# Minibinder interface review: copper chaperone PCu(A)C

The target was the copper chaperone PCu(A)C from Sphingomonadales, possibly a single domain of it.

Target sequence: MKRLTLFAAFVLAGSTALSACGSSDEPAEEAKPAERLVAEGGKLVLPAVSGRPAAVYFDITYNSGGAPIMESASVEGAEKTEIHATDMKNGAAMMGVAAPIAMFARKTIKFEPGGYHLMVMDPADSWKAGDSTNVTIKLDNGEETTFPVEIQAAGDER

Starting binder sequence: SIEEEIERLEEEIEELARRLGLDVEEVRRIIRDPDFIEEGFRELRDIVVEAERRTDDEEEVDRLMEKIQSLAQLRLFLKQNRN

A model of the two together, with the target as the first chain:
Amino acid sequence: MKRLTLFAAFVLAGSTALSACGSSDEPAEEAKPAERLVAEGGKLVLPAVSGRPAAVYFDITYNSGGAPIMESASVEGAEKTEIHATDMKNGAAMMGVAAPIAMFARKTIKFEPGGYHLMVMDPADSWKAGDSTNVTIKLDNGEETTFPVEIQAAGDER
Amino acid sequence: SIEEEIERLEEEIEELARRLGLDVEEVRRIIRDPDFIEEGFRELRDIVVEAERRTDDEEEVDRLMEKIQSLAQLRLFLKQNRN
Repeated sequence: MKRLTLFAAFVLAGSTALSACGSSDEPAEEAKPAERLVAEGGKLVLPAVSGRPAAVYFDITYNSGGAPIMESASVEGAEKTEIHATDMKNGAAMMGVAAPIAMFARKTIKFEPGGYHLMVMDPADSWKAGDSTNVTIKLDNGEETTFPVEIQAAGDER
Repeated sequence: SIEEEIERLEEEIEELARRLGLDVEEVRRIIRDPDFIEEGFRELRDIVVEAERRTDDEEEVDRLMEKIQSLAQLRLFLKQNRN
């Protein structure tokens, strides 16, 4: 019966340790509020002519419900940033301030040439190609995200 | 033309609203409201979000919201070009 005593002690300790291994903890680490609003591929394209606006492009996804509306955008180092739209799909290029943008779940909204972009009215004189700055997007539900964008020269659309 | 696309979007929005069991006459009233771009857009967003909670057809809900988004944008462009 010596083995039954060892068996009971090791089984409880081994069982508890294995079942308590952090498998129940790992999923919660990735479910932070900031990760519900995720932006990728951010770039800021400098104007070809000094004194003109810069354009910002990125992909942005909201991973929750409620379809909050994109309320504002700002760029670190700039005083005035506007959300603009271009519509190429209707056979005519129309450009102006964007109408409200609803962030529906798991749908990526693309800020890309010929579509949405941020228009940065007063690009900082210190901005150079290869540098980085930060963009902040705020939603009407109070959520926001801040993400880096790569500063690029005019005509570099990668 | 932009006016023709607006009419097409309105018809598509009403059809999707009907298929999702929404009040088509209420949706029509909202998209024709002069305040659509501001207050009406938010009102429709809330209606669509509530419909999403009641349906399992996520693609139709997404499509409806995309068309509402497009309608709002085209109306804003048209307003900026009118005298």

All structures and binding outcomes here are computational predictions, and none has been measured.

## Around target N90 and the M94–V97 strand

The first variant, I2L in binder helix 1, made no predicted difference relative to the starting design. Leucine rested against target M94 as isoleucine had, suggesting that either hydrophobic shape suited this contact. The starting design remained the incumbent.

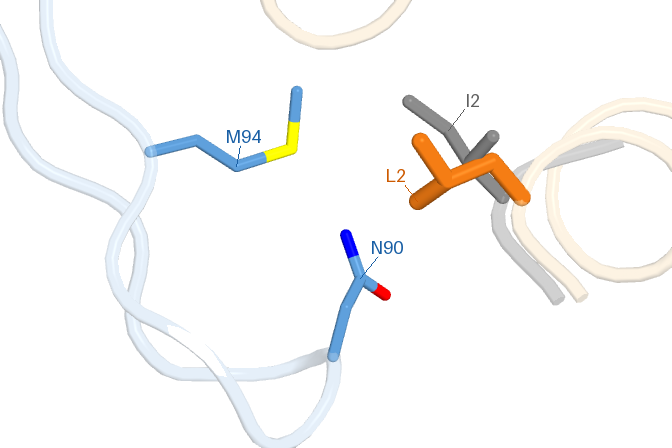
I2L near target N90 and M94, with the old binder overlaid on the new pose; in the close-ups, old side chains are gray, new ones orange and target residues blue. Here and below, any dashes link polar atoms that lie close in one sampled model; the text goes by what most predictions agree on, which may be fewer bonds.

Q80L, in helix 4, performed on a par with the incumbent in silico. Glutamine had only grazed target M95, G96 and V97, and leucine just reached V97. Binder I37 and V49 picked up contacts with target P100 and F104, respectively, without evident benefit. The mutation was not kept.

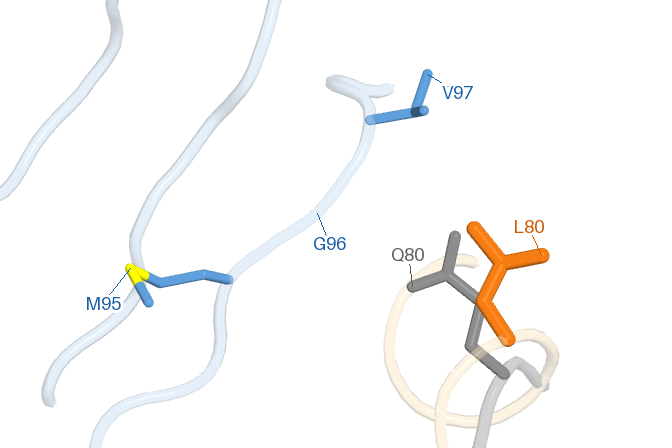
Q80L beside target M95, G96 and V97.

The predicted effect of E5Q was neutral. The helix 1 glutamate had lain at the edge of target N90, and glutamine formed a hydrogen bond with it. An exposed hydrogen bond competes with water, which may be why this one earned the variant no promotion.

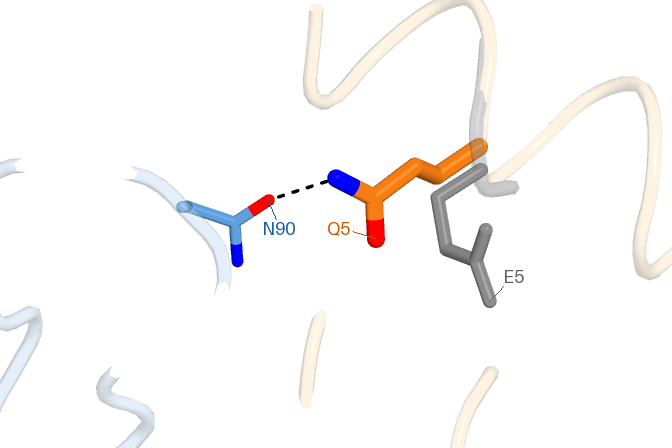
E5Q next to target N90.

By the model, F77L was about as likely to bind as the incumbent. The helix 4 phenylalanine had spread across target A85, T86, D87, M94, M95 and G96, whereas leucine retained only M94. New contacts from binder I37 to target P100 and binder V49 to target F104 may have offset the loss. F77 stayed.

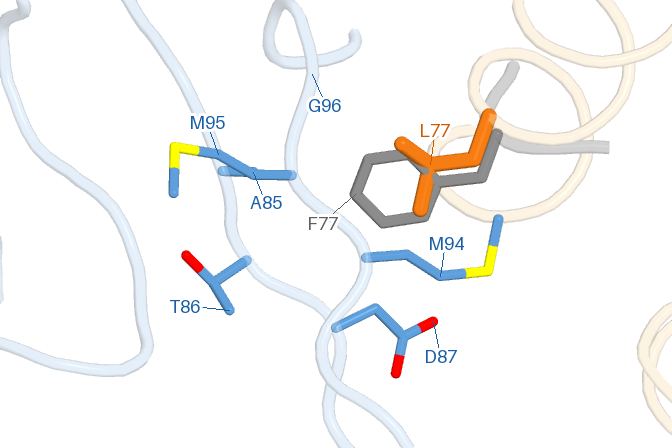
F77L against target A85–D87 and M94–G96.

## Helix 4 along target V97–F104

Q73V underperformed in silico and was dropped. Glutamine had lain against target A85, A98 and A99 while hydrogen-bonding to the backbone of V97 and A99. Valine, short and nonpolar, could make neither bond and met target M94 instead. Binder I2 lost M94, and binder F77 lost A85 and D87, suggesting that the glutamine helped position the surrounding interface.

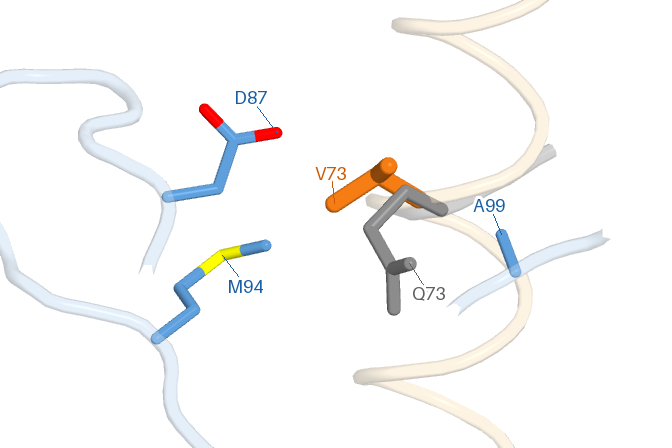
Q73V with target D87, M94 and A99, the old binder superposed on the new pose.

M65A outperformed the incumbent in silico and took its place. Both methionine and alanine contacted target F104. With alanine, binder R45 in helix 3 also reached F104, giving up target I69 and a salt bridge to target D140. Removing the long, flexible methionine may have let the aromatic ring settle more comfortably against the binder.

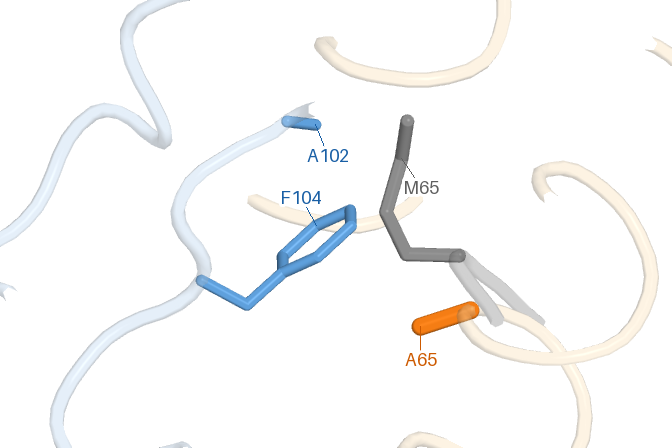
M65A near target A102 and F104.

On this new background, L76N left the prediction essentially unchanged. Asparagine kept leucine's contact with target A99 and added a hydrogen bond to the backbone of target V97, as did binder Q80. Meanwhile, binder Q73 lost its own bond to V97 and its packing against A98 and A99. The interactions appeared to be redistributed for no net gain, and L76 was retained.

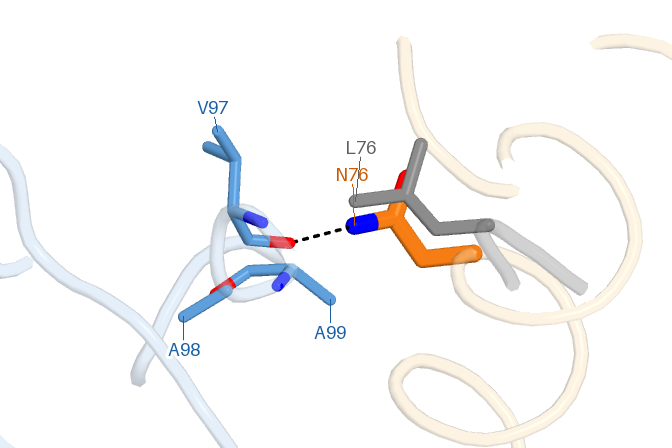
L76N alongside target V97, A98 and A99.

## The flanks: target I69, D87 and K107

R42L and L74R together had a neutral predicted effect. In helix 3, R42 had been only marginally in touch with target I69 and D140, and leucine settled against I69, while binder F41 lost that contact. In helix 4, L74 had skimmed target D87 and N90. Arginine formed a salt bridge with D87 but also came close to the positive charge of target K89, so attraction and repulsion may have cancelled. Neither mutation was carried forward.

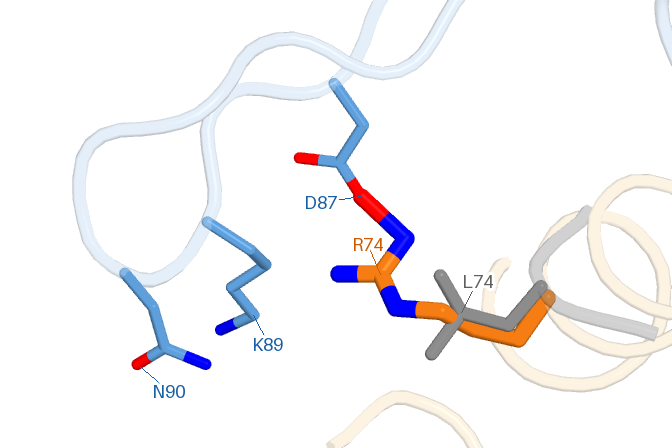
L74R among target D87, K89 and N90.

A65I matched the incumbent in silico without displacing it. Isoleucine touched target K107 as well as F104. Binder R45 lost F104, and binder Q69 exchanged its hydrogen bond to the target A102 backbone for one to target Y116. Neither minimal size at position 65 nor the R45–F104 contact therefore seemed essential. Alanine's earlier advantage may have come from shedding methionine's particular length or flexibility.

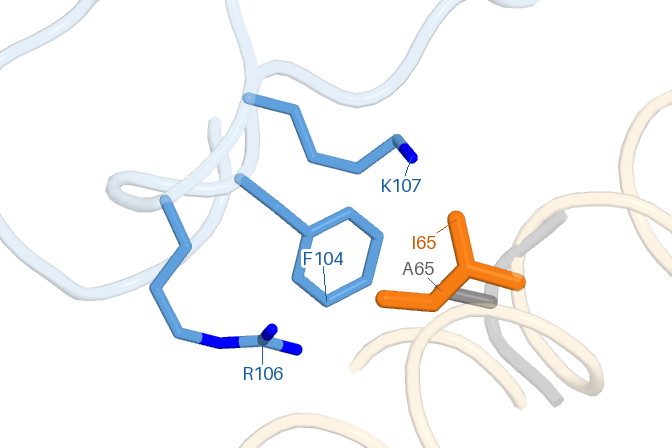
A65I with target F104, R106 and K107.

## The middle of helix 4 and its neighbours

Q73Y was much less likely to bind, by the model, and was discarded. Tyrosine kept only the contact with target A85, losing A98, A99 and the backbone hydrogen bonds to V97 and A99. Binder I2, R45 and F77 each lost a contact too. A bulky ring apparently could not stand in for a slender amide that both donates and accepts hydrogen bonds.

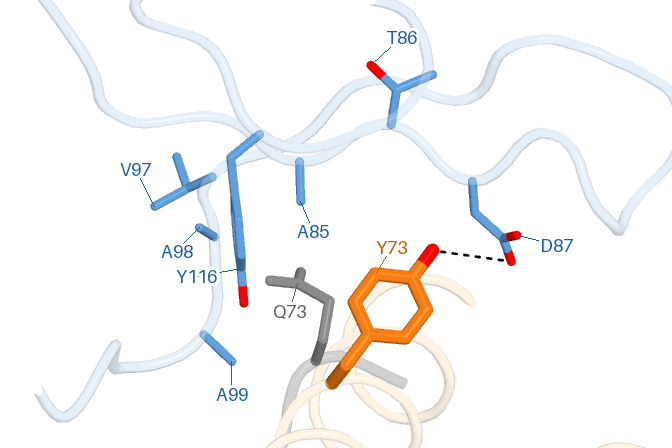
Q73Y amid target A85–D87, V97–A99 and Y116.

For I68L with F77M, the predicted effect was strongly negative. Binder I68 had brushed target F104, and leucine made no consistent contact. Methionine at 77 held only target M94 out of the broad patch covered by phenylalanine. Binder Q69 also lost its bond to target A102, and helix 3 lost contacts with target G66 and F104. F77L had shrunk the same patch harmlessly on the starting design, so the missing ring alone was not a sufficient explanation. Both mutations were dropped.

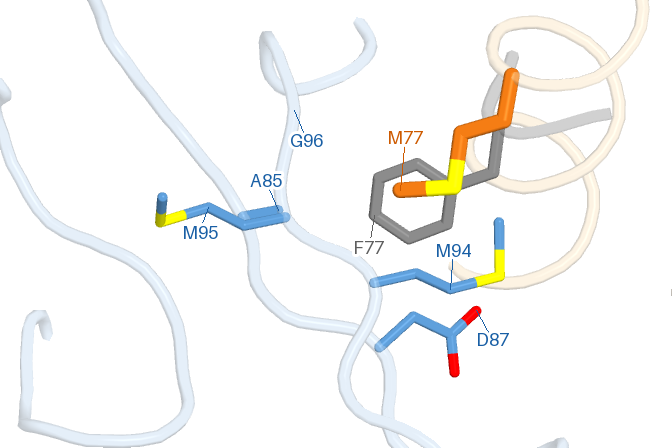
F77M facing target A85, D87 and M94–G96.

The pair Q69D and F77H underperformed by a wide margin in silico and was also set aside. Binder Q69 had hydrogen-bonded to the backbone of target P100 and A102, which the shorter aspartate scarcely reached. Histidine, more polar than phenylalanine, kept only target M94. Binder Q73 gained a hydrogen bond to target Y116 but lost the one to V97. Either mutation, or both, could have caused the decline.

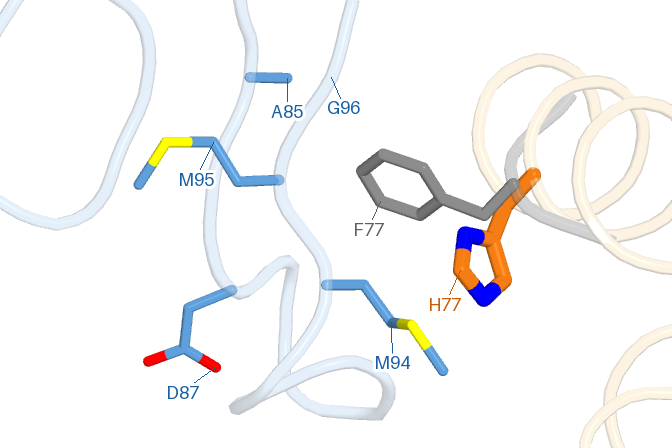
F77H opposite target A85, D87 and M94–G96.

## The rim near target P100 and F104

Combining E52Q with S70G made no appreciable predicted difference, and the incumbent stood. Position 52 in helix 3 only grazed target F104 with either side chain, and position 70 in helix 4 had no persistent target contact before or after. Both apparently lay too far out to matter much.

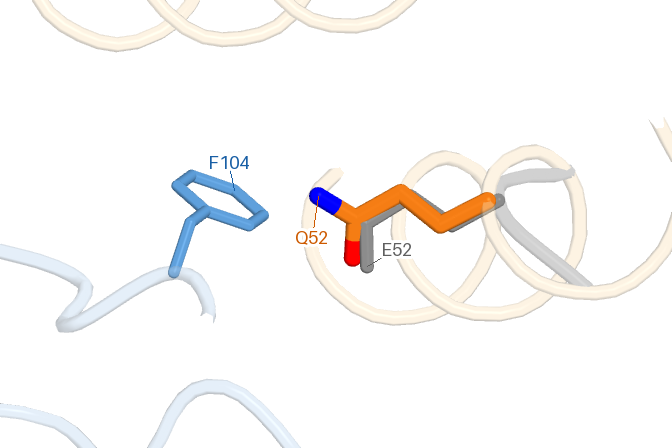
E52Q near target F104.

I37V together with Q80M was more likely to bind, by the model, and became the incumbent. In helix 3, valine reduced isoleucine's contact with target P100 to a light touch. Methionine at 80 gave up glutamine's faint contacts with target G96 and V97. Elsewhere, binder E5 gained a salt bridge to target K89, which may have helped. The local contacts did not explain the gain, and neither mutation could be credited separately.

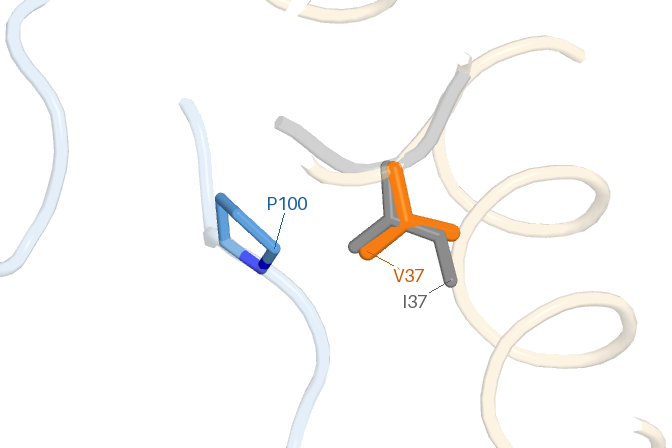
I37V next to target P100.

## Helices 3 and 4 over target V97–A102

On this incumbent, Q73Y had a strongly negative predicted effect, as it had before, and was rejected. Tyrosine lay against target M94 this time, with none of glutamine's backbone bonds to V97 and A99. Binder R42 gained a salt bridge to target D140, but those from binder E5 to K89 and binder E66 to K107 disappeared. The common loss in every substitution at 73 was the glutamine's hold on the target backbone.

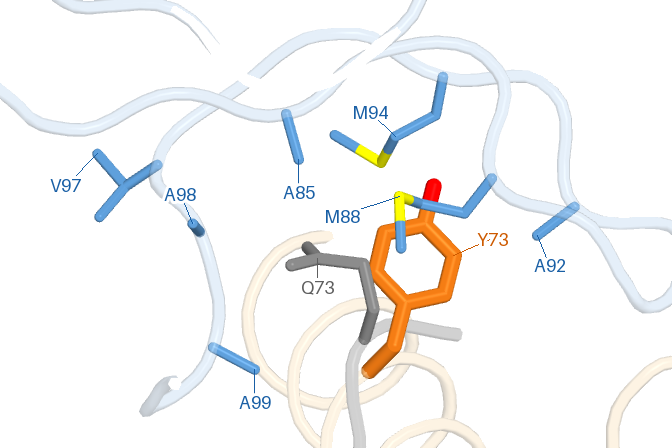
Q73Y with target A85, M88, A92, M94 and V97–A99.

Q69E underperformed the incumbent in silico, so glutamine stayed. The hydrogen bonds to the target P100 and A102 backbone gave way to glancing contacts with I101 and Y116. Glutamate is nearly the same shape as glutamine but is charged and cannot donate a hydrogen bond to a backbone carbonyl. The amide chemistry therefore seemed to matter, consistent with the earlier variant containing Q69D.

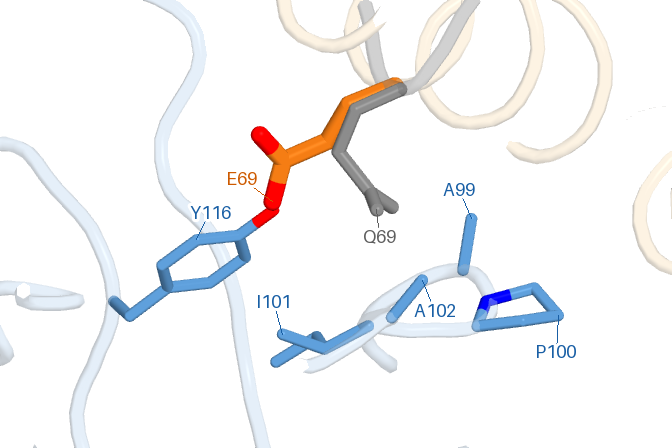
Q69E by target A99–A102 and Y116.

The model made V37F with F41Q far less likely to bind, and neither was adopted. Phenylalanine at 37 merely skimmed target A99 and P100, adding little to valine's touch. Binder F41 had covered target I69, P100 and A102, whereas glutamine kept only P100, adding a hydrogen bond to its backbone. Helix 3 also lost target G66 and F104, although binder R45 regained its salt bridge to D140. Uncovering the hydrophobic patch was a plausible cause, but F41Q was not tested alone.

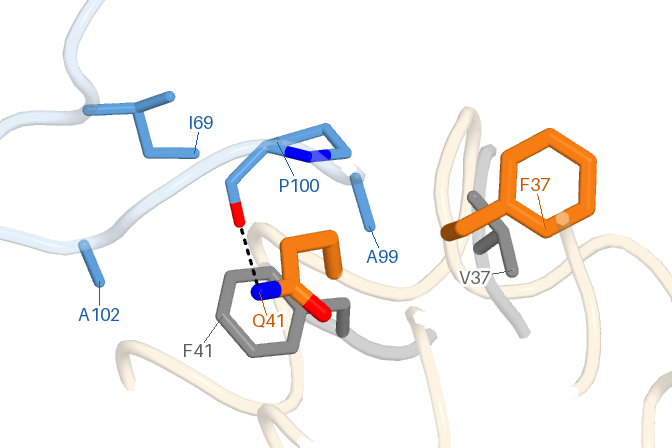
V37F and F41Q around target I69, A99, P100 and A102.

## Helix 1 at target M94

I2V was level with the incumbent in silico and was not retained. Valine kept the contact with target M94 and added N90, while binder E66 lost its salt bridge to target K107. As with leucine, the exact aliphatic shape seemed unimportant.

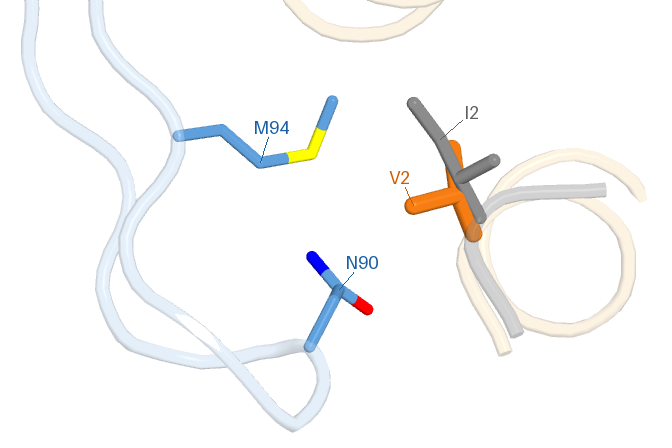
I2V beside target N90 and M94.

## What the target wants from a binder

The best design carried I37V, M65A and Q80M. It far outperformed the starting design in silico, with a confidently predicted interface.

Final binder sequence: SIEEEIERLEEEIEELARRLGLDVEEVRRIIRDPDFVEEGFRELRDIVVEAERRTDDEEEVDRLAEKIQSLAQLRLFLKMNRN

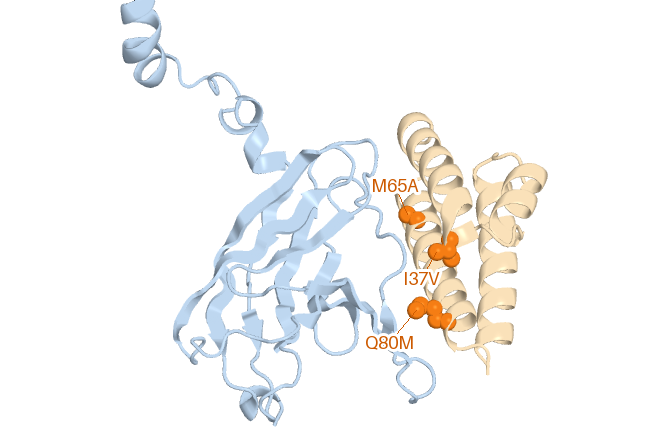
The final complex, with the target pale blue, the binder pale orange and side chains that differ from the start as orange spheres.

The predictions favored glutamine at binder positions 69 and 73, hydrogen-bonding to the target backbone at P100 and A102 and at V97 and A99, respectively. They argued against an acidic residue at 69 and against valine or tyrosine at 73.

Around these polar anchors, the predictions favored hydrophobic cover. Binder F41 spanned target I69, P100 and A102, and binder F77 spanned A85, D87 and M94–G96. The case for both rings was less direct, since their damaging replacements came paired with other mutations and leucine was tolerated at 77. Against target F104, which binder R45, V48 and V49 also contacted, alanine was preferred to methionine at 65, and isoleucine did about as well as alanine. Position 2 accepted isoleucine, leucine or valine against target M94.

At the edges, the model favored V37 and M80 as a pair, and the final design had salt bridges from binder E5 to target K89 and binder E66 to target K107. Adding rim hydrogen bonds or a charge pair brought no predicted gain, so the predictions favor protecting the two glutamines and their hydrophobic surroundings over adding peripheral contacts.